Target, hemopexin from Streptomyces (possibly a single domain of it): MATELQESFYRRIDAVLRSRDEGNIAWFFKDSQYVRYNVPDGKLVLGPKSIEGNWADLPDSFHRGIDAVAPHASNRNKVYLFKDDQYVRYDLDADRADSGYPLPIKGNWSLFN

Starting minibinder, 73 residues: MSISYEKAIQLHVKLTRAVKKIDNPEIPIFLKIQFAGDMESAEKFLEAIKEVKDKDPKAYEELKKVYDEAINQ

In silico complex, binder last:
Amino acid sequence: MATELQESFYRRIDAVLRSRDEGNIAWFFKDSQYVRYNVPDGKLVLGPKSIEGNWADLPDSFHRGIDAVAPHASNRNKVYLFKDDQYVRYDLDADRADSGYPLPIKGNWSLFN
Amino acid sequence: MSISYEKAIQLHVKLTRAVKKIDNPEIPIFLKIQFAGDMESAEKFLEAIKEVKDKDPKAYEELKKVYDEAINQ
């Protein structure tokens, strides 16, 4: 059963990641929480839930909020999460951050150098 | 114009951070959805930013500045 979000949740969303496997579905991140959302229907599929405990192996600072999320160019299971001066590559299939992260944005993303 | 996916990710990050700082409840989350969906085209990022111009000219100028600085690096 889908649950509708409070209107205030939508007004200041931190980041959005569209699902590559379910074209109508997106993750919306706000503060320390996230939802899965059916965009055409305007309805929740899941959440709100805390990032901590549900996005495994993220650094503590990411539990308090995410600045941006972007899909990997060629690997459908990989996404990048960005917070402050760091980023993490997250595996949606394994449901955990990849080992070796976080890494600094500077030095790895040239527009930030 | 077409930009590399790596550059598109970085532009997306910069614009997403800038949108978060805009104190206007009418700046819709669809900008962030469109930014996420249009990762391969600089023109599509600019088109999304232009949708803000009539509603919030100050926000438009801020987003445009971020876009221009990133594109010219």

In the starting model, the binder's first helix lay across a hydrophobic patch formed by the target's Ala68, Phe82, Trp109, Leu111 and Phe112. The target's Val69 and Pro71 offered backbone hydrogen bonds, and its Asp67 and Arg12 made salt bridges. Every structure and outcome here was computed, and none was measured. Each mutant was built on and compared with the reference, the best design up to that point.

## Mutant 1: Y5I/Q10E/Q73N

The binder's Tyr5 lay along target residues Pro71 to Ala73, Gln10 against Trp109, Leu111 and Phe112, and Gln73 against Leu111. Swapping all three was predicted to be severely damaging. No reliable binding mode emerged, so there were no new contacts to interpret.

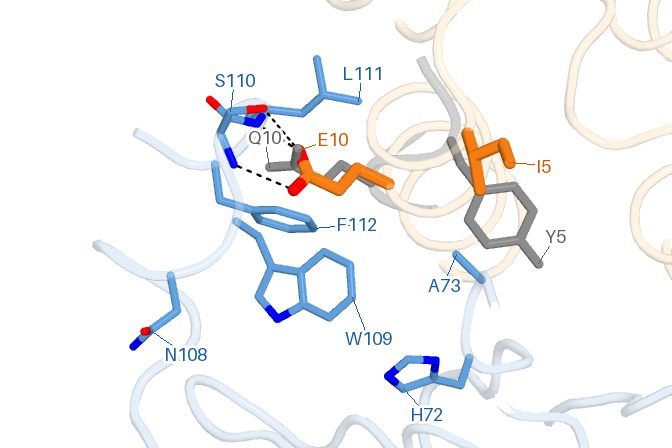
Q10E and Y5I by target His72, Ala73 and Asn108 to Phe112, with old side chains gray, new ones orange and target residues blue. The close-ups each come from a single predicted structure, whose polar contacts are dashed; the text goes by what most predictions agree on, which may be fewer bonds.

## Mutant 2: V13Q/K14M

The binder's Val13 sat on target Ala68, Phe82 and Phe112, while Lys14 touched Phe112 and hydrogen-bonded to the Leu111 backbone. This pair was predicted to be highly damaging. The binder could not be placed with confidence, perhaps because a polar amide suited that hydrophobic patch poorly.

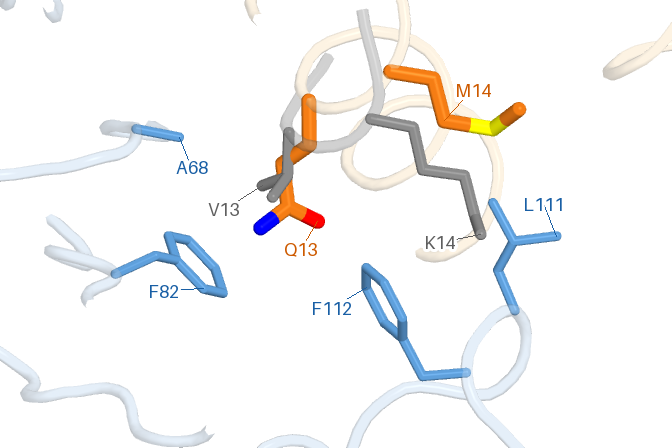
V13Q and K14M with target Ala68, Phe82, Leu111 and Phe112.

## Mutant 3: Q10Y/K32H/G37D

Besides packing, the binder's Gln10 bonded to the target backbone at Ser110 and Leu111. Lys32 and Gly37, on the second helix, had no steady partners. Together the swaps were predicted to be advantageous, and this became the reference.

The binder shifted. Its Tyr10 packed on Leu111 and Phe112 without the old bonds, His32 touched Ile13 and Val16 and bonded to the Ile13 backbone, and Asp37 formed a salt bridge with Arg18. Engaging the second helix probably helped, though no swap could be credited alone.

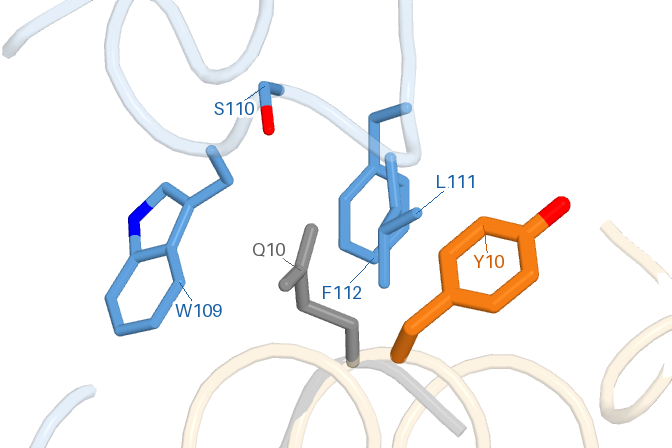
Q10Y beside target Trp109 to Phe112.

## Mutant 4: R17Y/A36Q

The binder's Arg17 paired with target Asp67 and bonded to the Asp84 backbone, and Ala36 rested on Val16. The mutant was predicted to be damaging. Gln36 found backbone bonds at Val16 and Arg18, but Tyr17 merely packed on Asp67. Losing the charge pair may have outweighed the gains.

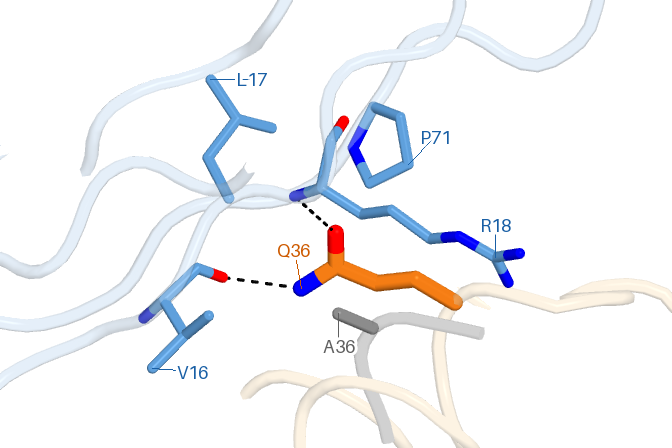
A36Q with target Val16, Leu17, Arg18 and Pro71.

## Mutant 5: Y5F

The binder's Tyr5 now bonded to the target backbone at Pro71 and Ala73 and packed on His72, Ala73 and Trp109. Removing just its hydroxyl was predicted to be severely damaging. Phe5 kept the packing and added Tyr80, but both hydrogen bonds vanished, suggesting that they anchored this end of the helix.

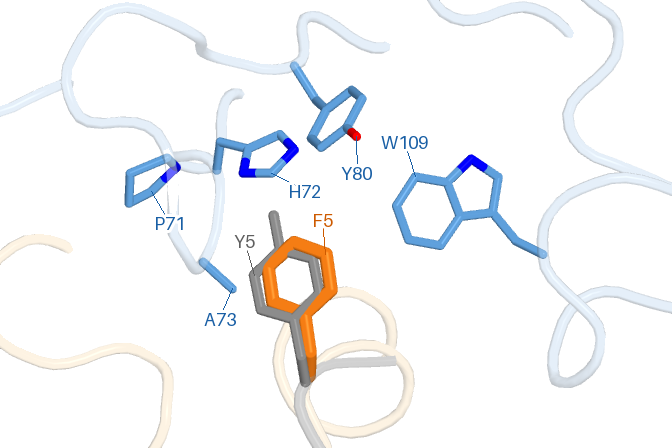
Y5F among target Pro71, His72, Ala73, Tyr80 and Trp109.

## Mutant 6: E6F

The binder's Glu6 leaned on target Trp109. Phenylalanine here was predicted to be very damaging. It touched the same tryptophan, but the binder's His12 and Lys20 lost their backbone bonds to Val69 and Arg12. The bulky ring may have nudged the helix out of position.

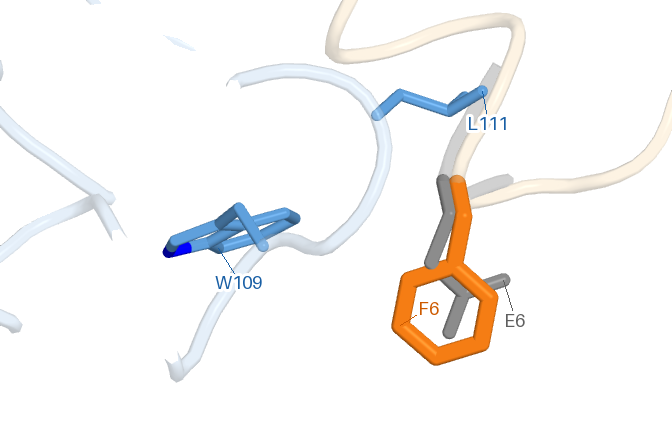
E6F near target Trp109 and Leu111.

## Mutant 7: Y10W/K20M/M39H

The binder's Tyr10 covered target Leu111 and Phe112, Lys20 engaged Arg12 and Asp14, and Met39 touched Pro71. The combination was predicted to be strongly damaging. Trp10 and His39 kept their predecessors' partners, whereas Met20 only packed on Arg12. Losing the Asp14 salt bridge plausibly contributed, as did lost backbone bonds to Val69 and Ala73.

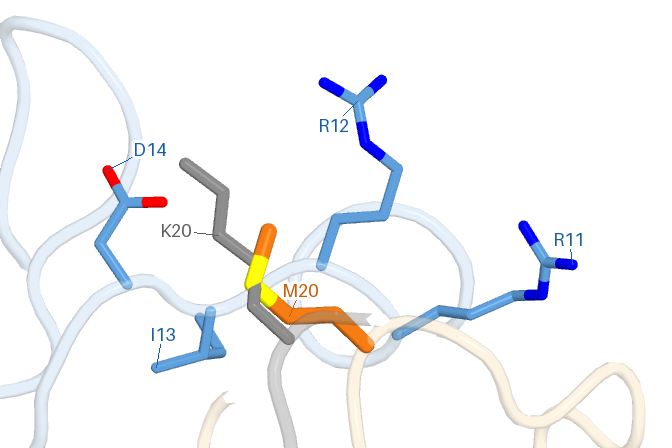
K20M beside target Arg11 to Asp14.

## Mutant 8: M39F

The binder's Met39 touched only target Pro71. This single swap was predicted to be advantageous and was carried forward. Phe39 reached Ala70 as well, and its flat, rigid ring probably covered this small nonpolar surface better than a flexible methionine could.

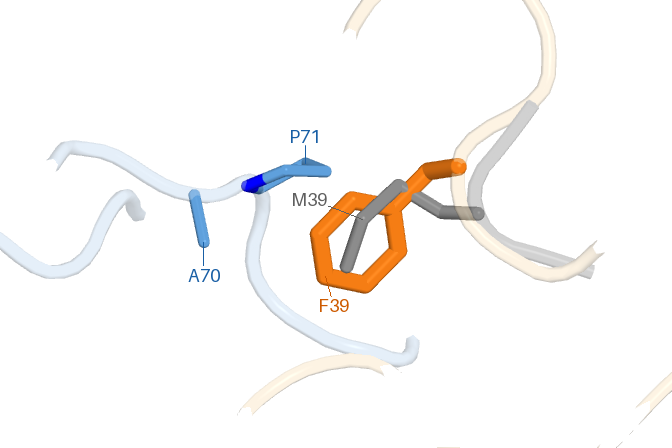
M39F with target Ala70 and Pro71.

## Mutant 9: V13I/I33R

The binder's Val13 packed on target Phe82 and Phe112, and Ile33 on Phe28 and Val39. Changing both was predicted to be severely damaging. The new residues kept those partners, with Ile13 adding Ala68 and Arg33 bonding to the Val39 backbone. Crowding at 13 or a charge against nonpolar neighbours at 33 could explain the result.

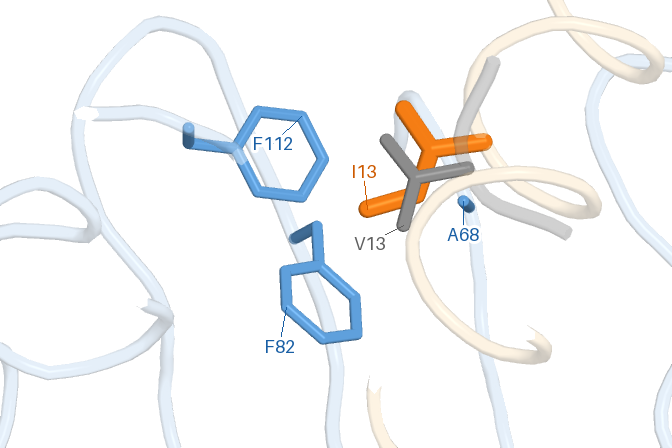
V13I with target Ala68, Phe82 and Phe112.

## Mutant 10: E61K

Glu61, on the binder's fourth helix, made no lasting target contact. Reversing its charge was predicted to be tolerated, with essentially no change, and the reference stayed. Lys61 likewise remained clear of the target.

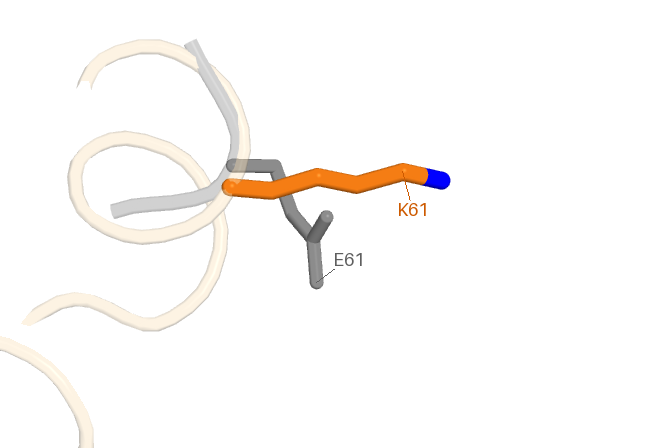
E61K, with no target residue close enough to draw.

## Mutant 11: I29M/A42P

The binder's Ile29 touched the target's Tyr10 and Phe28, while Ala42 lay off the interface. Predicted to be advantageous, this pair became the new reference. Met29 additionally reached target Tyr37, and the binder's Ala36 settled on Val16. Methionine's length probably suited the aromatic cluster, although Pro42, still without a partner, may have acted through the fold.

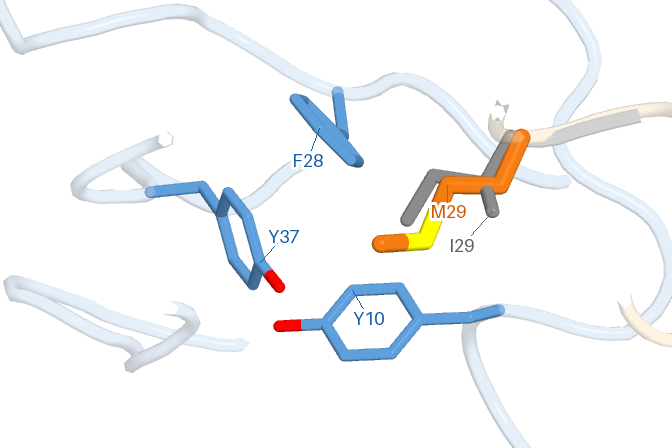
I29M with target Tyr10, Phe28 and Tyr37.

## Mutant 12: K50E

The binder's Lys50, on the third helix, had no steady partner on the target. Glutamate was predicted to be tolerated, ranking about level, and was not kept. It made no contact either, which probably explained the indifference to charge.

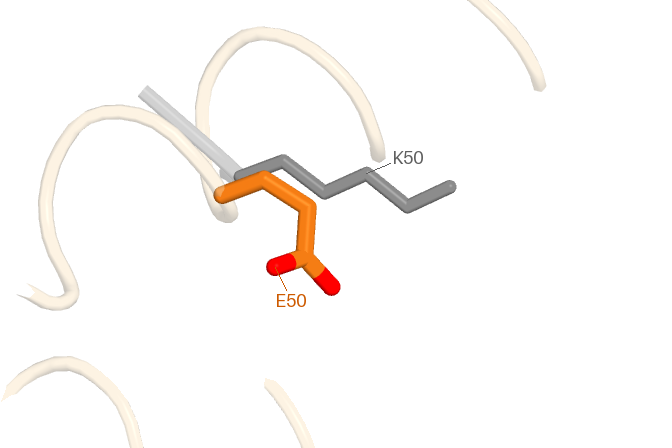
K50E, with no target residue within drawing range.

## Mutant 13: Y10E/H32Q

The binder's Tyr10 lay on target Leu111 and Phe112, and His32 on Ile13 and Val16. Replacing both rings was predicted to be highly damaging. Glu10 gained a bond to the Leu111 backbone, and Gln32 kept the Ile13 bond but lost the packing there. A carboxylate was probably a poor cover for leucine and phenylalanine.

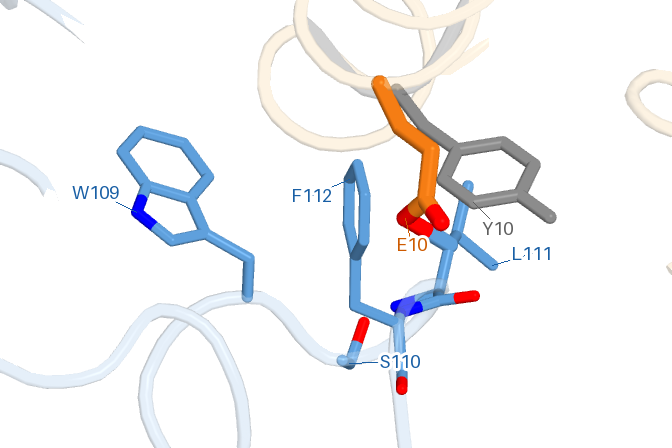
Y10E next to target Trp109 to Phe112.

## Mutant 14: H12N/E26D/P28G/E62L

The binder's His12 bonded to the target's Val69 backbone, Pro28 grazed Arg11, and neither Glu26 nor Glu62 had a steady partner. The set was predicted to be advantageous, and all four swaps were carried forward.

Asn12 kept the Val69 bond, Asp26 brushed Met1, and Gly28 and Leu62 made no lasting contact. Elsewhere, the binder's Lys20 regained its backbone bond to Arg12 and Pro25 met the target's Tyr10. These small shifts did not clearly explain the gain.

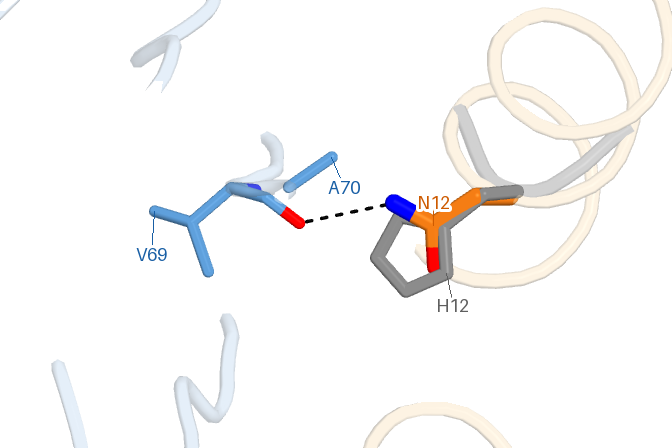
H12N with target Val69 and Ala70.

## Mutant 15: V13E/F39Q

The binder's Val13 contacted target Ala68, Phe82 and Phe112, and Phe39 spanned Ala70 and Pro71. Making both polar was predicted to be very damaging. Glu13 lost Phe82 and Gln39 lost Ala70, so two nonpolar surfaces were probably left poorly covered.

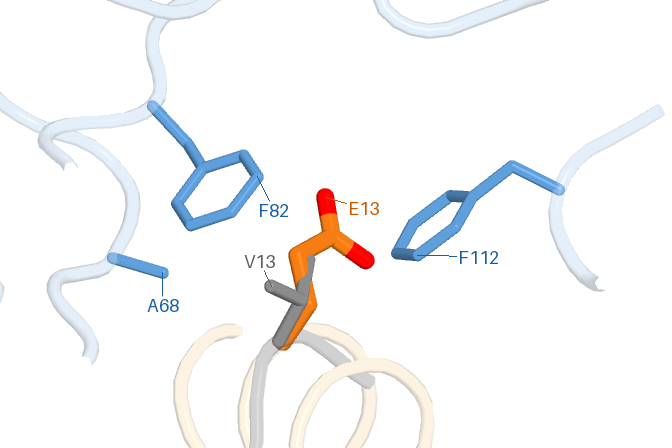
V13E among target Ala68, Phe82 and Phe112.

## Mutant 16: Y10Q/A36E

The binder's Tyr10 packed on target Leu111 and Phe112, and Ala36 on Val16. These swaps were predicted to be strongly damaging. Gln10 bonded to the Leu111 backbone, while Glu36 left Val16 for Arg18 without forming a salt bridge. The binder also lost its Val69 bond and the pairing of its Glu40 with Arg20. Losing the ring or crowding position 36 could have been responsible.

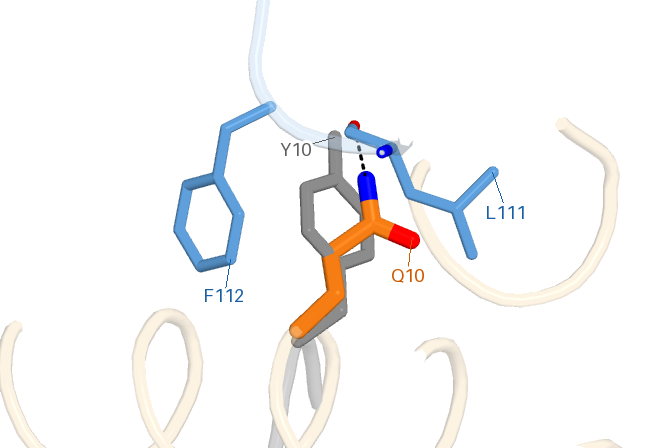
Y10Q with target Leu111 and Phe112.

## Mutant 17: Y5I/V13F/D26L/D37E

The binder's Tyr5 bonded to target Pro71 and Ala73, Val13 sat on the Phe82 patch, Asp26 skimmed Met1, and Asp37 paired with Arg18. The mutant was predicted to be severely damaging. Glu37 preserved the salt bridge, but Leu26 touched nothing, Phe13 lost Phe82, and Ile5 retained only packing on Ala73. As with Y5F, the missing hydroxyl was a likely contributor.

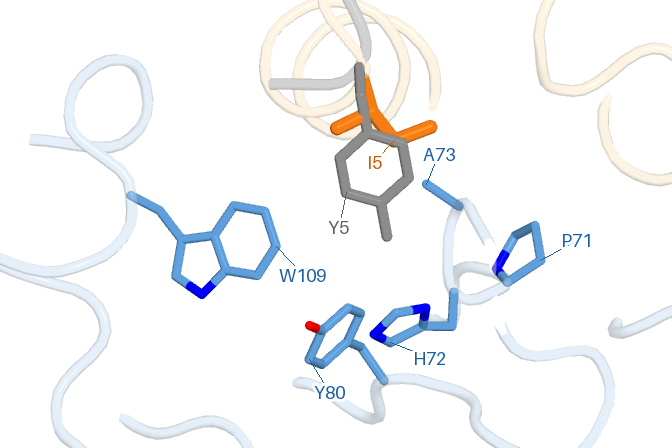
Y5I with target Pro71, His72, Ala73, Tyr80 and Trp109.

## What the target wants

Mutant 14 was the overall best, ranking far above the start with a confidently predicted interface. It carried Q10Y/H12N/E26D/P28G/I29M/K32H/G37D/M39F/A42P/E62L.

Final sequence: MSISYEKAIYLNVKLTRAVKKIDNPDIGMFLHIQFADDFESPEKFLEAIKEVKDKDPKAYELLKKVYDEAINQ

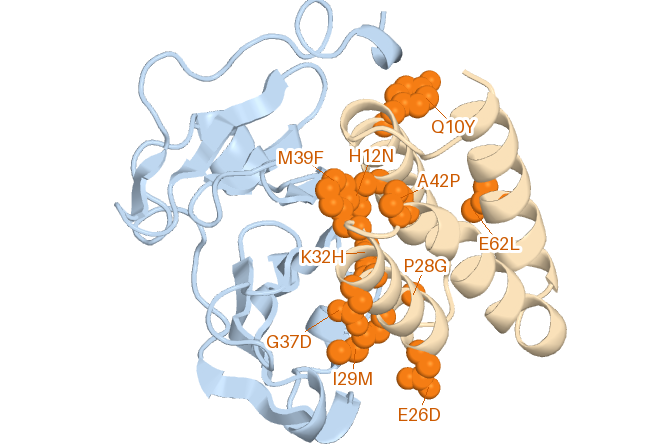
The final complex, with the target pale blue, the binder pale orange and side chains that differ from the start as orange spheres.

The predictions favored a binder that engaged the target with two helices. On the first, they favored tyrosine at 5 for its backbone hydrogen bonds, tyrosine at 10 over the target's Leu111 and Phe112, and compact valine at 13 against Phe82. Position 12 offered a hydrogen bond to Val69, and positive residues at 17 and 20 met Asp67 and Asp14.

On the second helix, they favored methionine at 29 and isoleucine at 33 around the target's Phe28, histidine at 32 by Ile13, small alanine at 36 over Val16, an acid at 37 for Arg18, and phenylalanine at 39 across Ala70 and Pro71.

The clearest things to avoid, each tested alone, were removing the hydroxyl at binder position 5 and putting phenylalanine at 6. Evidence from combined swaps also argued against polar or larger residues at 13, polar replacements for the rings at 10 and 39, and giving up salt bridges. Charge at 50 and 61 made little predicted difference.